Scientist: The target is a DUF4351 domain-containing protein from Poribacteria bacterium.

Target sequence: MKPPTGINIERWVQACVTATRAAPVDQETQVDLLYGISVFGGIVYNAELLDRLIPEELMLESKTYQRQRERILRENTIENTLALLKRRFRTEEVSALTPALQNINDLERLQQLLVAVPEMQSLETFEQMLHE

Starting minibinder: NFMRKYVMFVAKVLLKRLKELLPIVKKEAEKKGYPEELKYIIELIEKLISILQYKIDNDAPITYEDAETIFNLLQDIVYDVAVYWANN

In silico complex, binder last:
């Protein structure tokens, strides 16, 4: 159901945030419901507005959410690194690097590798950086 | 891709939490003799669970139209639950 007539989406979302915090479920469930509102509302309306109304500090109260978020970020960083390497060096040989990238648990390290791709002169240079 | 993986992850988290909320609402409805407002809330929760379960089971893309439906149902659920418990 859409927001009631005469109320803007911001006030409606704020009412839903308040309502979720009052729901008869534990805090972790409240936070996960709010995250659902934020993500799906952001697709439909305005992600910046929803991110402001549902602050990151509240989302960090869910340890399960934090662990899954980090895993997905690692997986996506690896996927993006491989895609950029394929694009830059026009080779399918980059697929051989997948196991080495997957063995890196440190998200910051994976992000450093991703941002380094545009600076690499060759796939061999990237592979050397990968193994330090 | 990255956005598709995030949306599916959130759908899975949401499904888990709705399945935890549903028995709480059903227990209250049984206790109170199934008042119309609780029957309606149960209907909304079951509908959203069905949509999410289908998307997850079939690895089906969550379209813009799906996201609008999910968003509207979720808002109605949390709002109606809060109104019920504030008044009861």
């Amino acid at each position: 159901m859409k927001p009631p007539t005469g109320i803007n989406i911001e006030r409606w979302v704020q009412a839903c945030v308040t309502a979720t915090r009052a729901a008869p479920v534990d805090q972790e469930t409240q936070v996960d419901l709010l995250y659902g509102i934020s993500v799906f509302g952001g697709i439909v309306y305005n992600a910046e507005l929803l991110d402001r109304l549902i602050p990151e500090e509240l989302m960090l109260e869910s340890k399960t959410y934090q662990r899954q978020r980090e895993r997905i970020l690692r997986e996506n960083t690896i996927e993006n690194t491989l895609a950029l390497l394929k694009r830059r060096f026009r080779t399918e040989e980059v697929s051989a690097l997948t196991p080495a990238l997957q063995n890196i648990n440190d998200l910051e390290r994976l992000q450093q590798l991703l941002v380094a791709v545009p600076e690499m002169q060759s796939l061999e240079t990237f592979e050397q950086m990968l193994h330090e | 891709n990255f956005m598709r993986k995030y949306v599916m992850f959130v759908a899975k988290v949401l499904l888990k939490r709705l399945k935890e909320l549903l028995p709480i609402v059903k227990k209250e409805a049984e206790k109170k003799g199934y008042p119309e407002e609780l029957k309606y809330i149960i209907e909304l929760i079951e509908k959203l669970i069905s949509i999410l379960q289908y998307k997850i089971d079939n690895d089906a893309p969550i379209t813009y139209e799906d996201a609008e439906t999910i968003f509207n149902l979720l808002q109605d659920i949390v709002y109606d639950v809060a109104v019920y418990w504030a008044n009861n």

Colleague: All structures and binding outcomes here are computational estimates, and none has been measured.

Scientist: After the binder mutations Ala11 to Ile, Tyr64 to Val and Ala67 to Tyr, does predicted binding go down?

Colleague: Yes, it goes down, and the binder has no reliable placement. Originally, Ala11 grazes target Phe40, Tyr64 rests on target Ile43 and Val44, and Ala67 meets Ile43. Enlarging the alanines may crowd this patch, but the three effects can't be separated.

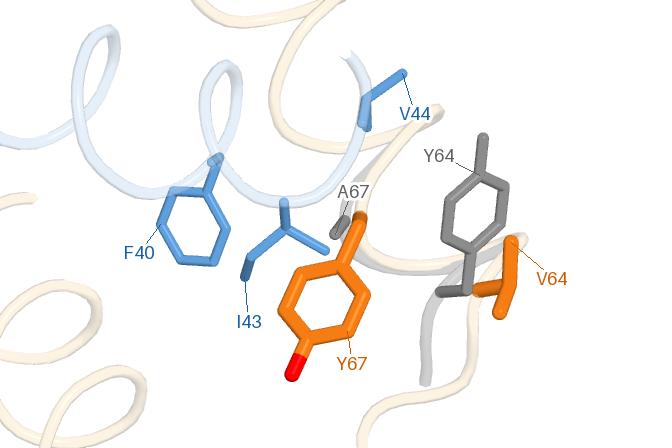
Ala67 to Tyr and Tyr64 to Val, overlaid on the earlier pose, with old side chains gray, new ones orange and target Phe40, Ile43 and Val44 blue. Throughout, dashed lines are the polar contacts of just the one model drawn; the text counts only contacts that most of the models share.

Scientist: Does the Phe9 to Tyr variant show enhanced predicted affinity?

Colleague: Yes, enhanced, so it becomes the running best. This first-helix ring keeps target Gln68 and Ile72 but leaves Tyr65, while binder Val7 and Val78 gain contacts. The added hydroxyl may suit the partly polar surroundings.

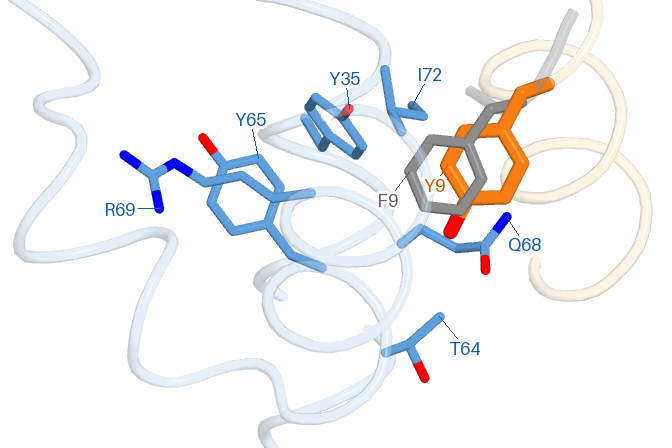
Phe9 to Tyr, with target Tyr65, Gln68 and Ile72.

Scientist: In which direction does Asp76 to Thr push binding?

Colleague: Downward, in the prediction. On the third helix, Asp76 only brushes target Met1 and Trp12, whereas threonine sits against Met1 and hydrogen-bonds to its backbone. Those contacts don't explain the decline.

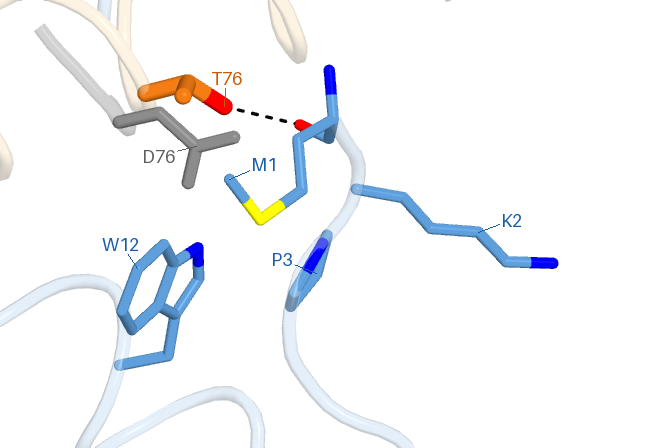
Asp76 to Thr, with target Met1 and Trp12.

Scientist: What would you expect from Val7 to Arg, Ile70 to Val and Leu74 to Phe together?

Colleague: Probably no change in binding. Arg7 keeps target Ile43 but loses Phe40, which position 70 still touches. Position 74 trades target Gly36 for Cys16, Thr20 and Leu33, retaining Ile37. Gains and losses may cancel, and the running best stays.

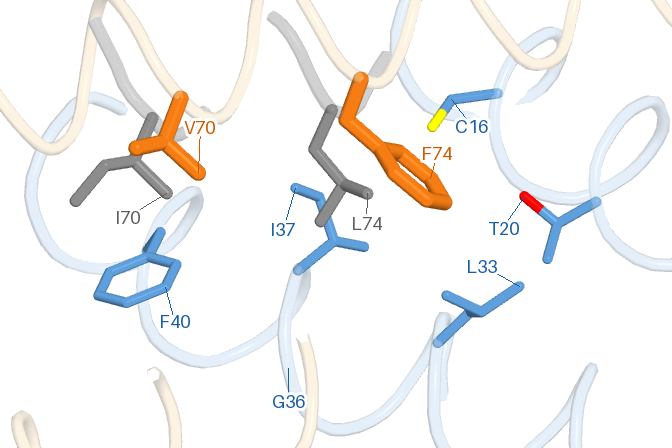
Leu74 to Phe and Ile70 to Val, with target Leu33, Ile37 and Phe40.

Scientist: After Val10 to Leu, does predicted binding fall?

Colleague: Yes, it falls. Valine lies against target Tyr35 and Val39. Leucine also reaches Gly36 and Phe40, but binder Val7 loses target Ile43, so the longer side chain may nudge the first helix out of place.

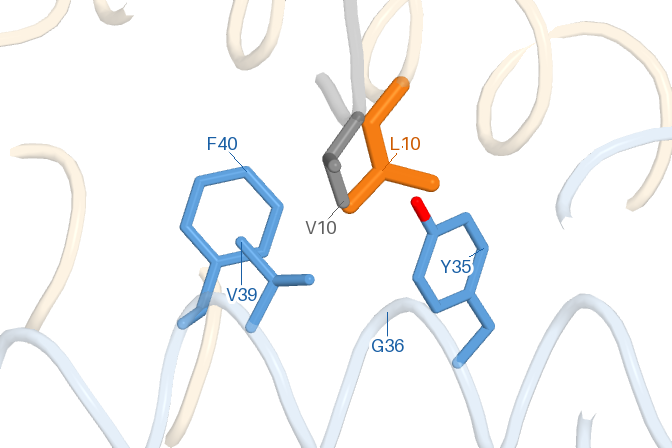
Val10 to Leu, with target Tyr35, Gly36, Val39 and Phe40.

Scientist: Is Tyr79 to Ile predicted to bind more tightly than the running best?

Colleague: No, comparably, and it isn't kept. Tyrosine leans on target Trp12, and isoleucine adds Ala15 and Cys16. Either hydrophobic shape seems adequate here.

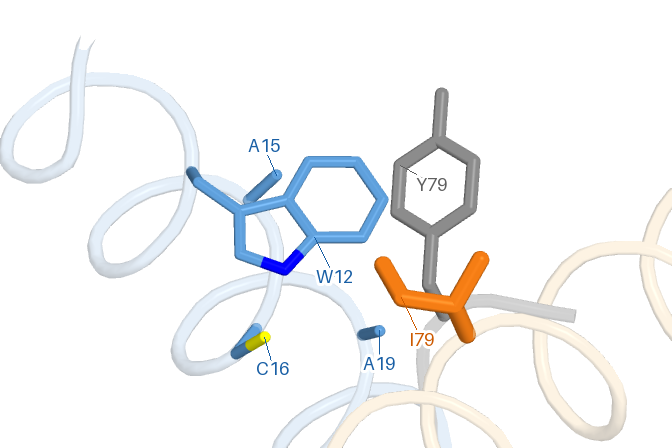
Tyr79 to Ile, with target Trp12, Ala15 and Cys16.

Scientist: Which way does Ala67 to Val move binding?

Colleague: Sharply downward, by the prediction. Alanine nestles against target Ile43, but with valine no dependable complex emerges. There is probably no room for a branched side chain, which could also account for the earlier variant containing Tyr67.

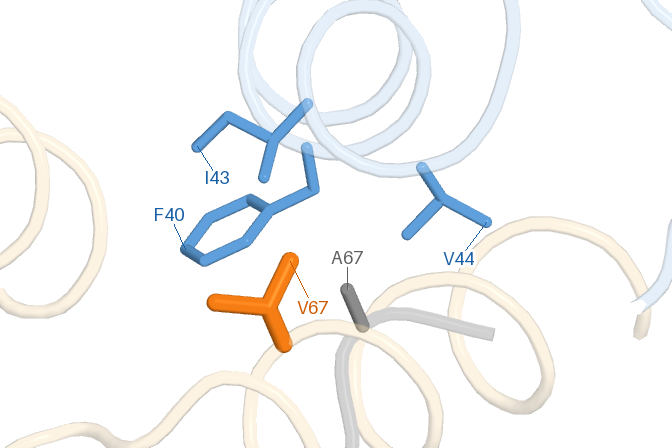
Ala67 to Val, with target Phe40, Ile43 and Val44.

Scientist: What would you expect Leu14 to Ile to do to binding?

Colleague: Probably weaken it. Both touch target Phe40, and isoleucine adds Gly36, but binder Tyr6, Gln75 and Val78 lose contacts. Branching nearer the backbone may shift how the helices sit.

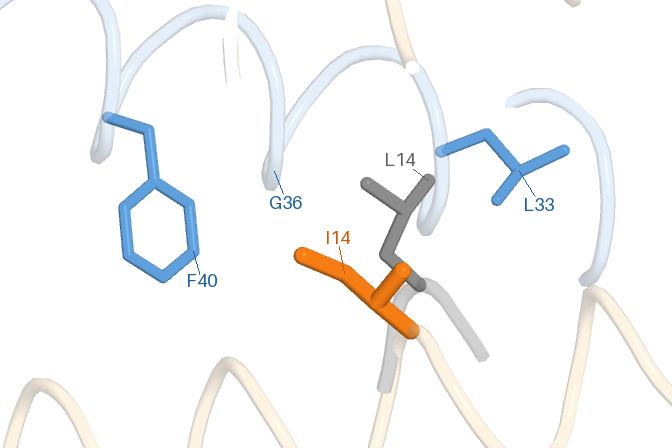
Leu14 to Ile, with target Leu33, Gly36 and Phe40.

Scientist: With Gln75 to Ala, does predicted binding go down?

Colleague: No, it rises greatly, making this the running best. Glutamine touches target Trp12 and Cys16, alanine only Trp12. The binder's first residues gain target Tyr65 and Arg69, though its Lys5 loses a salt bridge to target Glu79. Removing a longer polar side chain from a hydrophobic patch may let the helix settle.

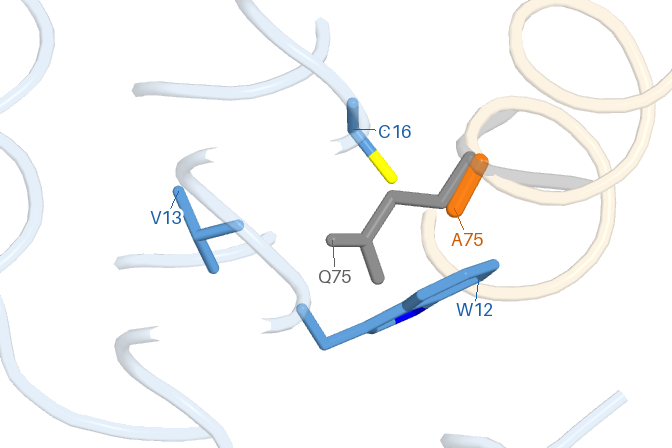
Gln75 to Ala, with target Trp12, Val13 and Cys16.

Scientist: Does Arg17 to Tyr enhance the modelled affinity?

Colleague: No, it diminishes it. Arginine, on the first helix, forms salt bridges with target Glu28 and Asp32. Tyrosine hydrogen-bonds to Asp32 and keeps the bond to target Thr64, but lacks the positive charge this acidic patch seems to prefer.

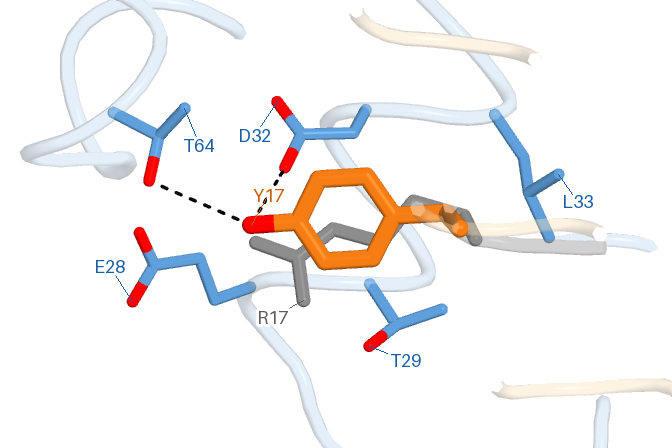
Arg17 to Tyr, with target Glu28, Asp32 and Thr64.

Scientist: Where does Lys47 to Glu push predicted binding?

Colleague: Nowhere, so the running best stands. Neither side chain on this second-helix site makes lasting contact with the target, which probably explains why reversing the charge is tolerated.

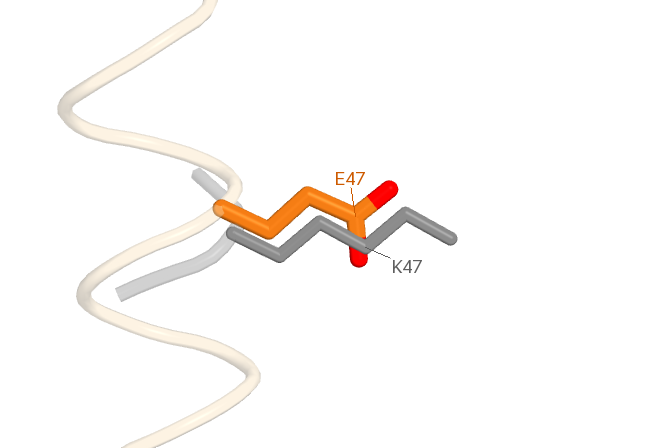
Lys47 to Glu, with no target residue near enough to draw.

Scientist: What would you expect Asn72 to Asp to do, if anything?

Colleague: Probably nothing, and it isn't adopted. Asparagine touches target Met1 and hydrogen-bonds to its backbone, while aspartate merely skims target Lys2 and Tyr45. That bond appears dispensable.

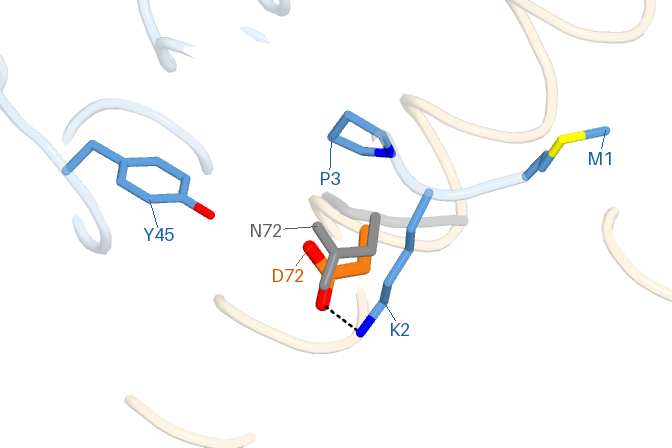
Asn72 to Asp, with target Met1, Lys2 and Tyr45.

Scientist: After Tyr6 to Lys, Glu20 to Asp and Tyr64 to Lys, does predicted binding drop?

Colleague: No, it goes up, and all three enter the running best. Position 6 leaves target Ile72 and only grazes Tyr35 and Val39. Position 20 loses a faint touch on target Thr29. Position 64 keeps target Val44 but gives up Ile43 and a backbone hydrogen bond, while binder Val7 gains Ile43. These mostly lost contacts don't explain the improvement, and no single mutation can be credited.

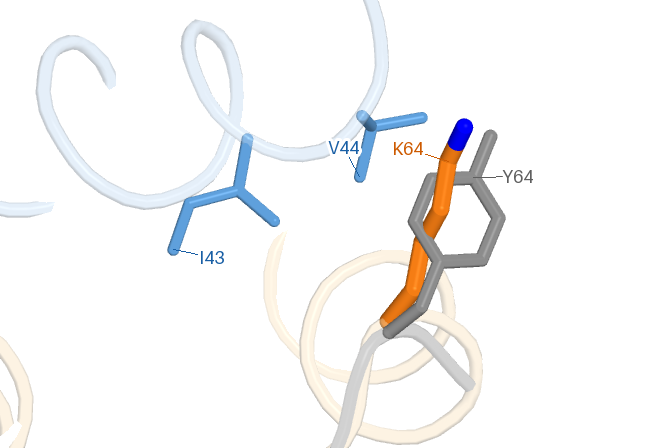
Tyr64 to Lys, with target Ile43 and Val44.

Scientist: Does combining Leu14 to Phe, Ala67 to Phe and Ala75 to Val enhance predicted affinity?

Colleague: No, it is greatly diminished. Position 14 swaps target Phe40 for Leu33, position 67 adds Phe40 to Ile43, and position 75 adds Cys16 to Trp12. Binder Val7 loses both Phe40 and Ile43. The extra bulk may pry the surfaces apart, as suspected at 67, though the blame can't be divided.

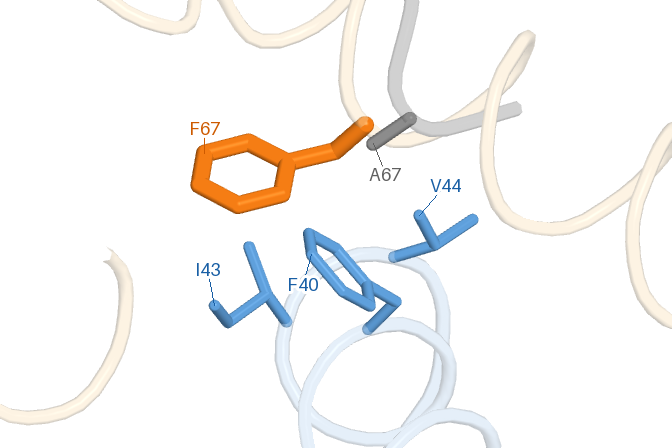
Ala67 to Phe, with target Phe40, Ile43 and Val44.

Scientist: In which direction does Lys64 to Val send binding?

Colleague: It stays put in the prediction, as does the running best. Lysine rests on target Val44, while valine hardly reaches that residue or Ile43. This position seems permissive, suggesting the first variant suffered from its other mutations.

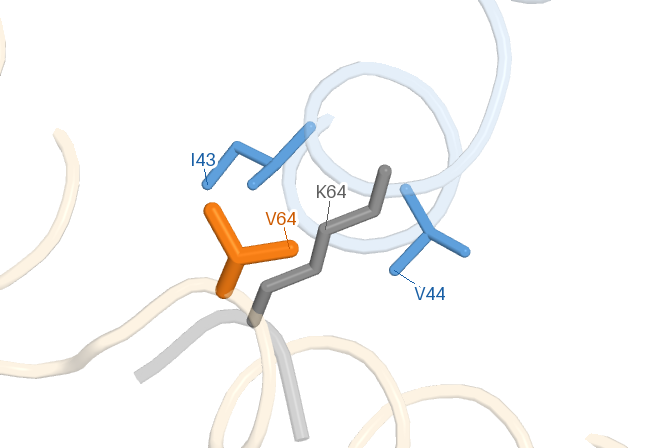
Lys64 to Val, with target Ile43 and Val44.

Scientist: How would you expect Ala82 to Ile to affect binding?

Colleague: It probably weakens it. Near the third helix's end, alanine meets target Ala19. Isoleucine also reaches Ala22, but binder Ile24 loses target Pro24, perhaps because the larger side chain acts as a wedge.

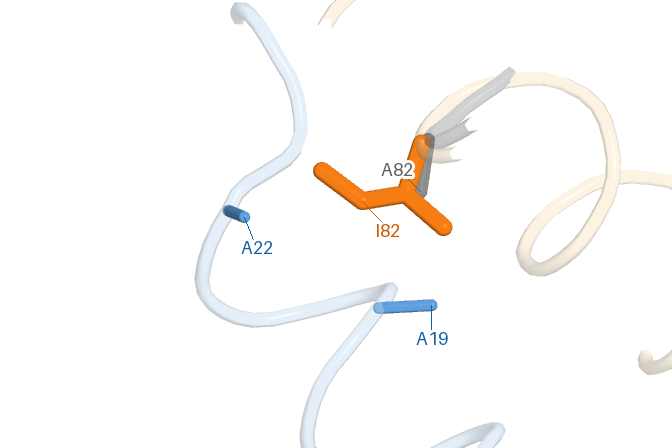
Ala82 to Ile, with target Ala19 and Ala22.

Scientist: With Phe71 to His, Asp76 to Ala and Val81 to Ala, does predicted binding decline?

Colleague: Yes, steeply. Phe71 sits among target Ile9, Ile37, Phe40, Gly41 and Tyr45. Histidine loses Ile9 and hydrogen-bonds to the backbone of Ile37 and Gly41. Position 76 keeps target Met1, while 81 loses target Pro24. A polar ring in a hydrophobic pocket is a plausible cause, but it isn't isolated.

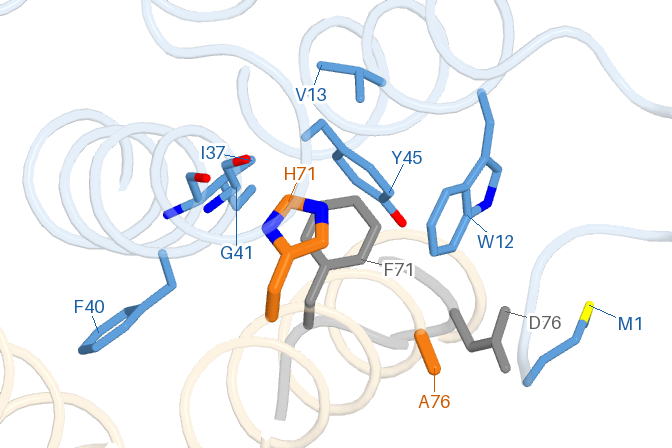
Phe71 to His and Asp76 to Ala, with target Met1, Ile37, Phe40, Gly41 and Tyr45.

Scientist: Does Leu74 to Phe alone give higher predicted affinity?

Colleague: No, lower. The ring keeps target Ile37 and exchanges Gly36 for Leu33, while binder Arg17 loses its bridge to target Glu28 and binder Phe71 loses target Ile9. It may displace its neighbours. The earlier variant containing it was neutral, so its cost seems to depend on the surrounding sequence.

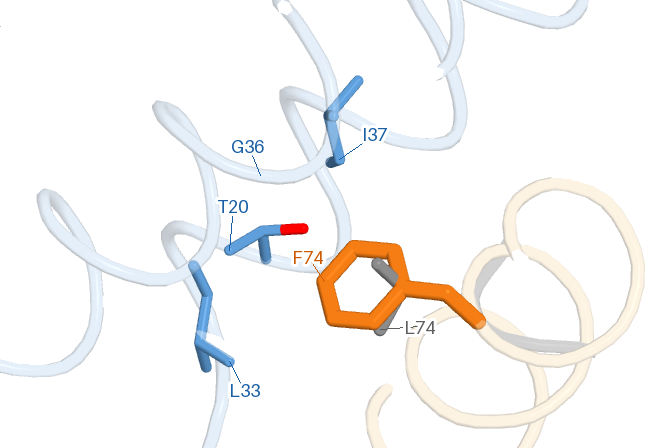
Leu74 to Phe, with target Leu33, Gly36 and Ile37.

Scientist: Which way does Tyr40 to Gln push predicted binding?

Colleague: Neither way, and it isn't kept. This second-helix tyrosine scarcely reaches target Met1, and glutamine makes no stable contact, so there seems little to lose.

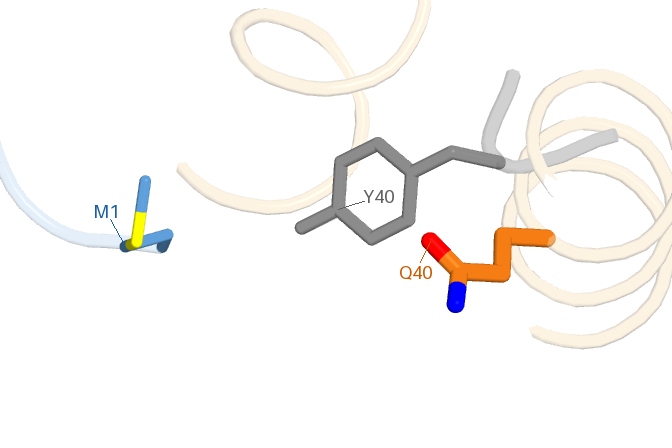
Tyr40 to Gln, with target Met1.

Scientist: Which design is best overall?

Colleague: The one carrying Phe9 to Tyr, Gln75 to Ala, Tyr6 to Lys, Glu20 to Asp and Tyr64 to Lys. It is predicted to bind far better than the start, with a confidently modelled interface.

Final sequence: NFMRKKVMYVAKVLLKRLKDLLPIVKKEAEKKGYPEELKYIIELIEKLISILQYKIDNDAPITKEDAETIFNLLADIVYDVAVYWANN

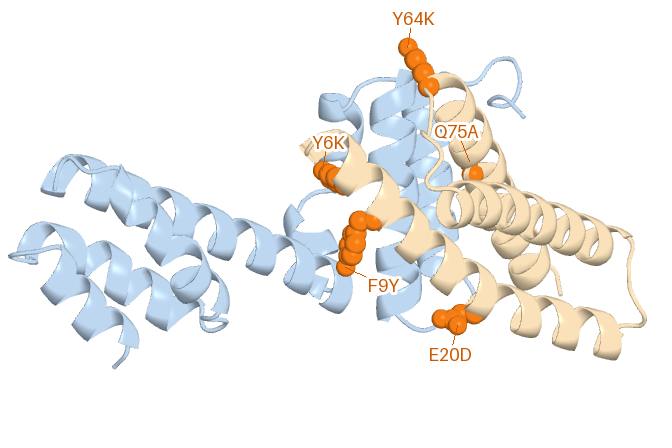
The whole final complex, with the target pale blue, the binder pale orange and side chains that differ from the start as orange spheres.

Scientist: What does this target want from a binder?

Colleague: The predictions favor a close hydrophobic fit from the first and third helices. Binder Val7, Leu14, Ile62, Ile70 and Phe71 surround target Phe40, with Val10 and Leu74 alongside. They favor valine at 10, leucine at 14 and 74, and, less certainly, a nonpolar ring at 71. Small alanines suit binder positions 67, 75 and 82, facing target Ile43, Trp12 and Ala19.

At the polar sites, they favor binder Arg17 against target Glu28 and Asp32, Tyr9 beside target Gln68 and the Thr64 backbone, and aspartate over threonine at 76. Binder positions 40, 47, 64, 72 and 79 tolerate the single substitutions tried. Avoid losing the charge at 17 or adding bulk where the fit is snug, since extra contacts often come with weaker predicted binding.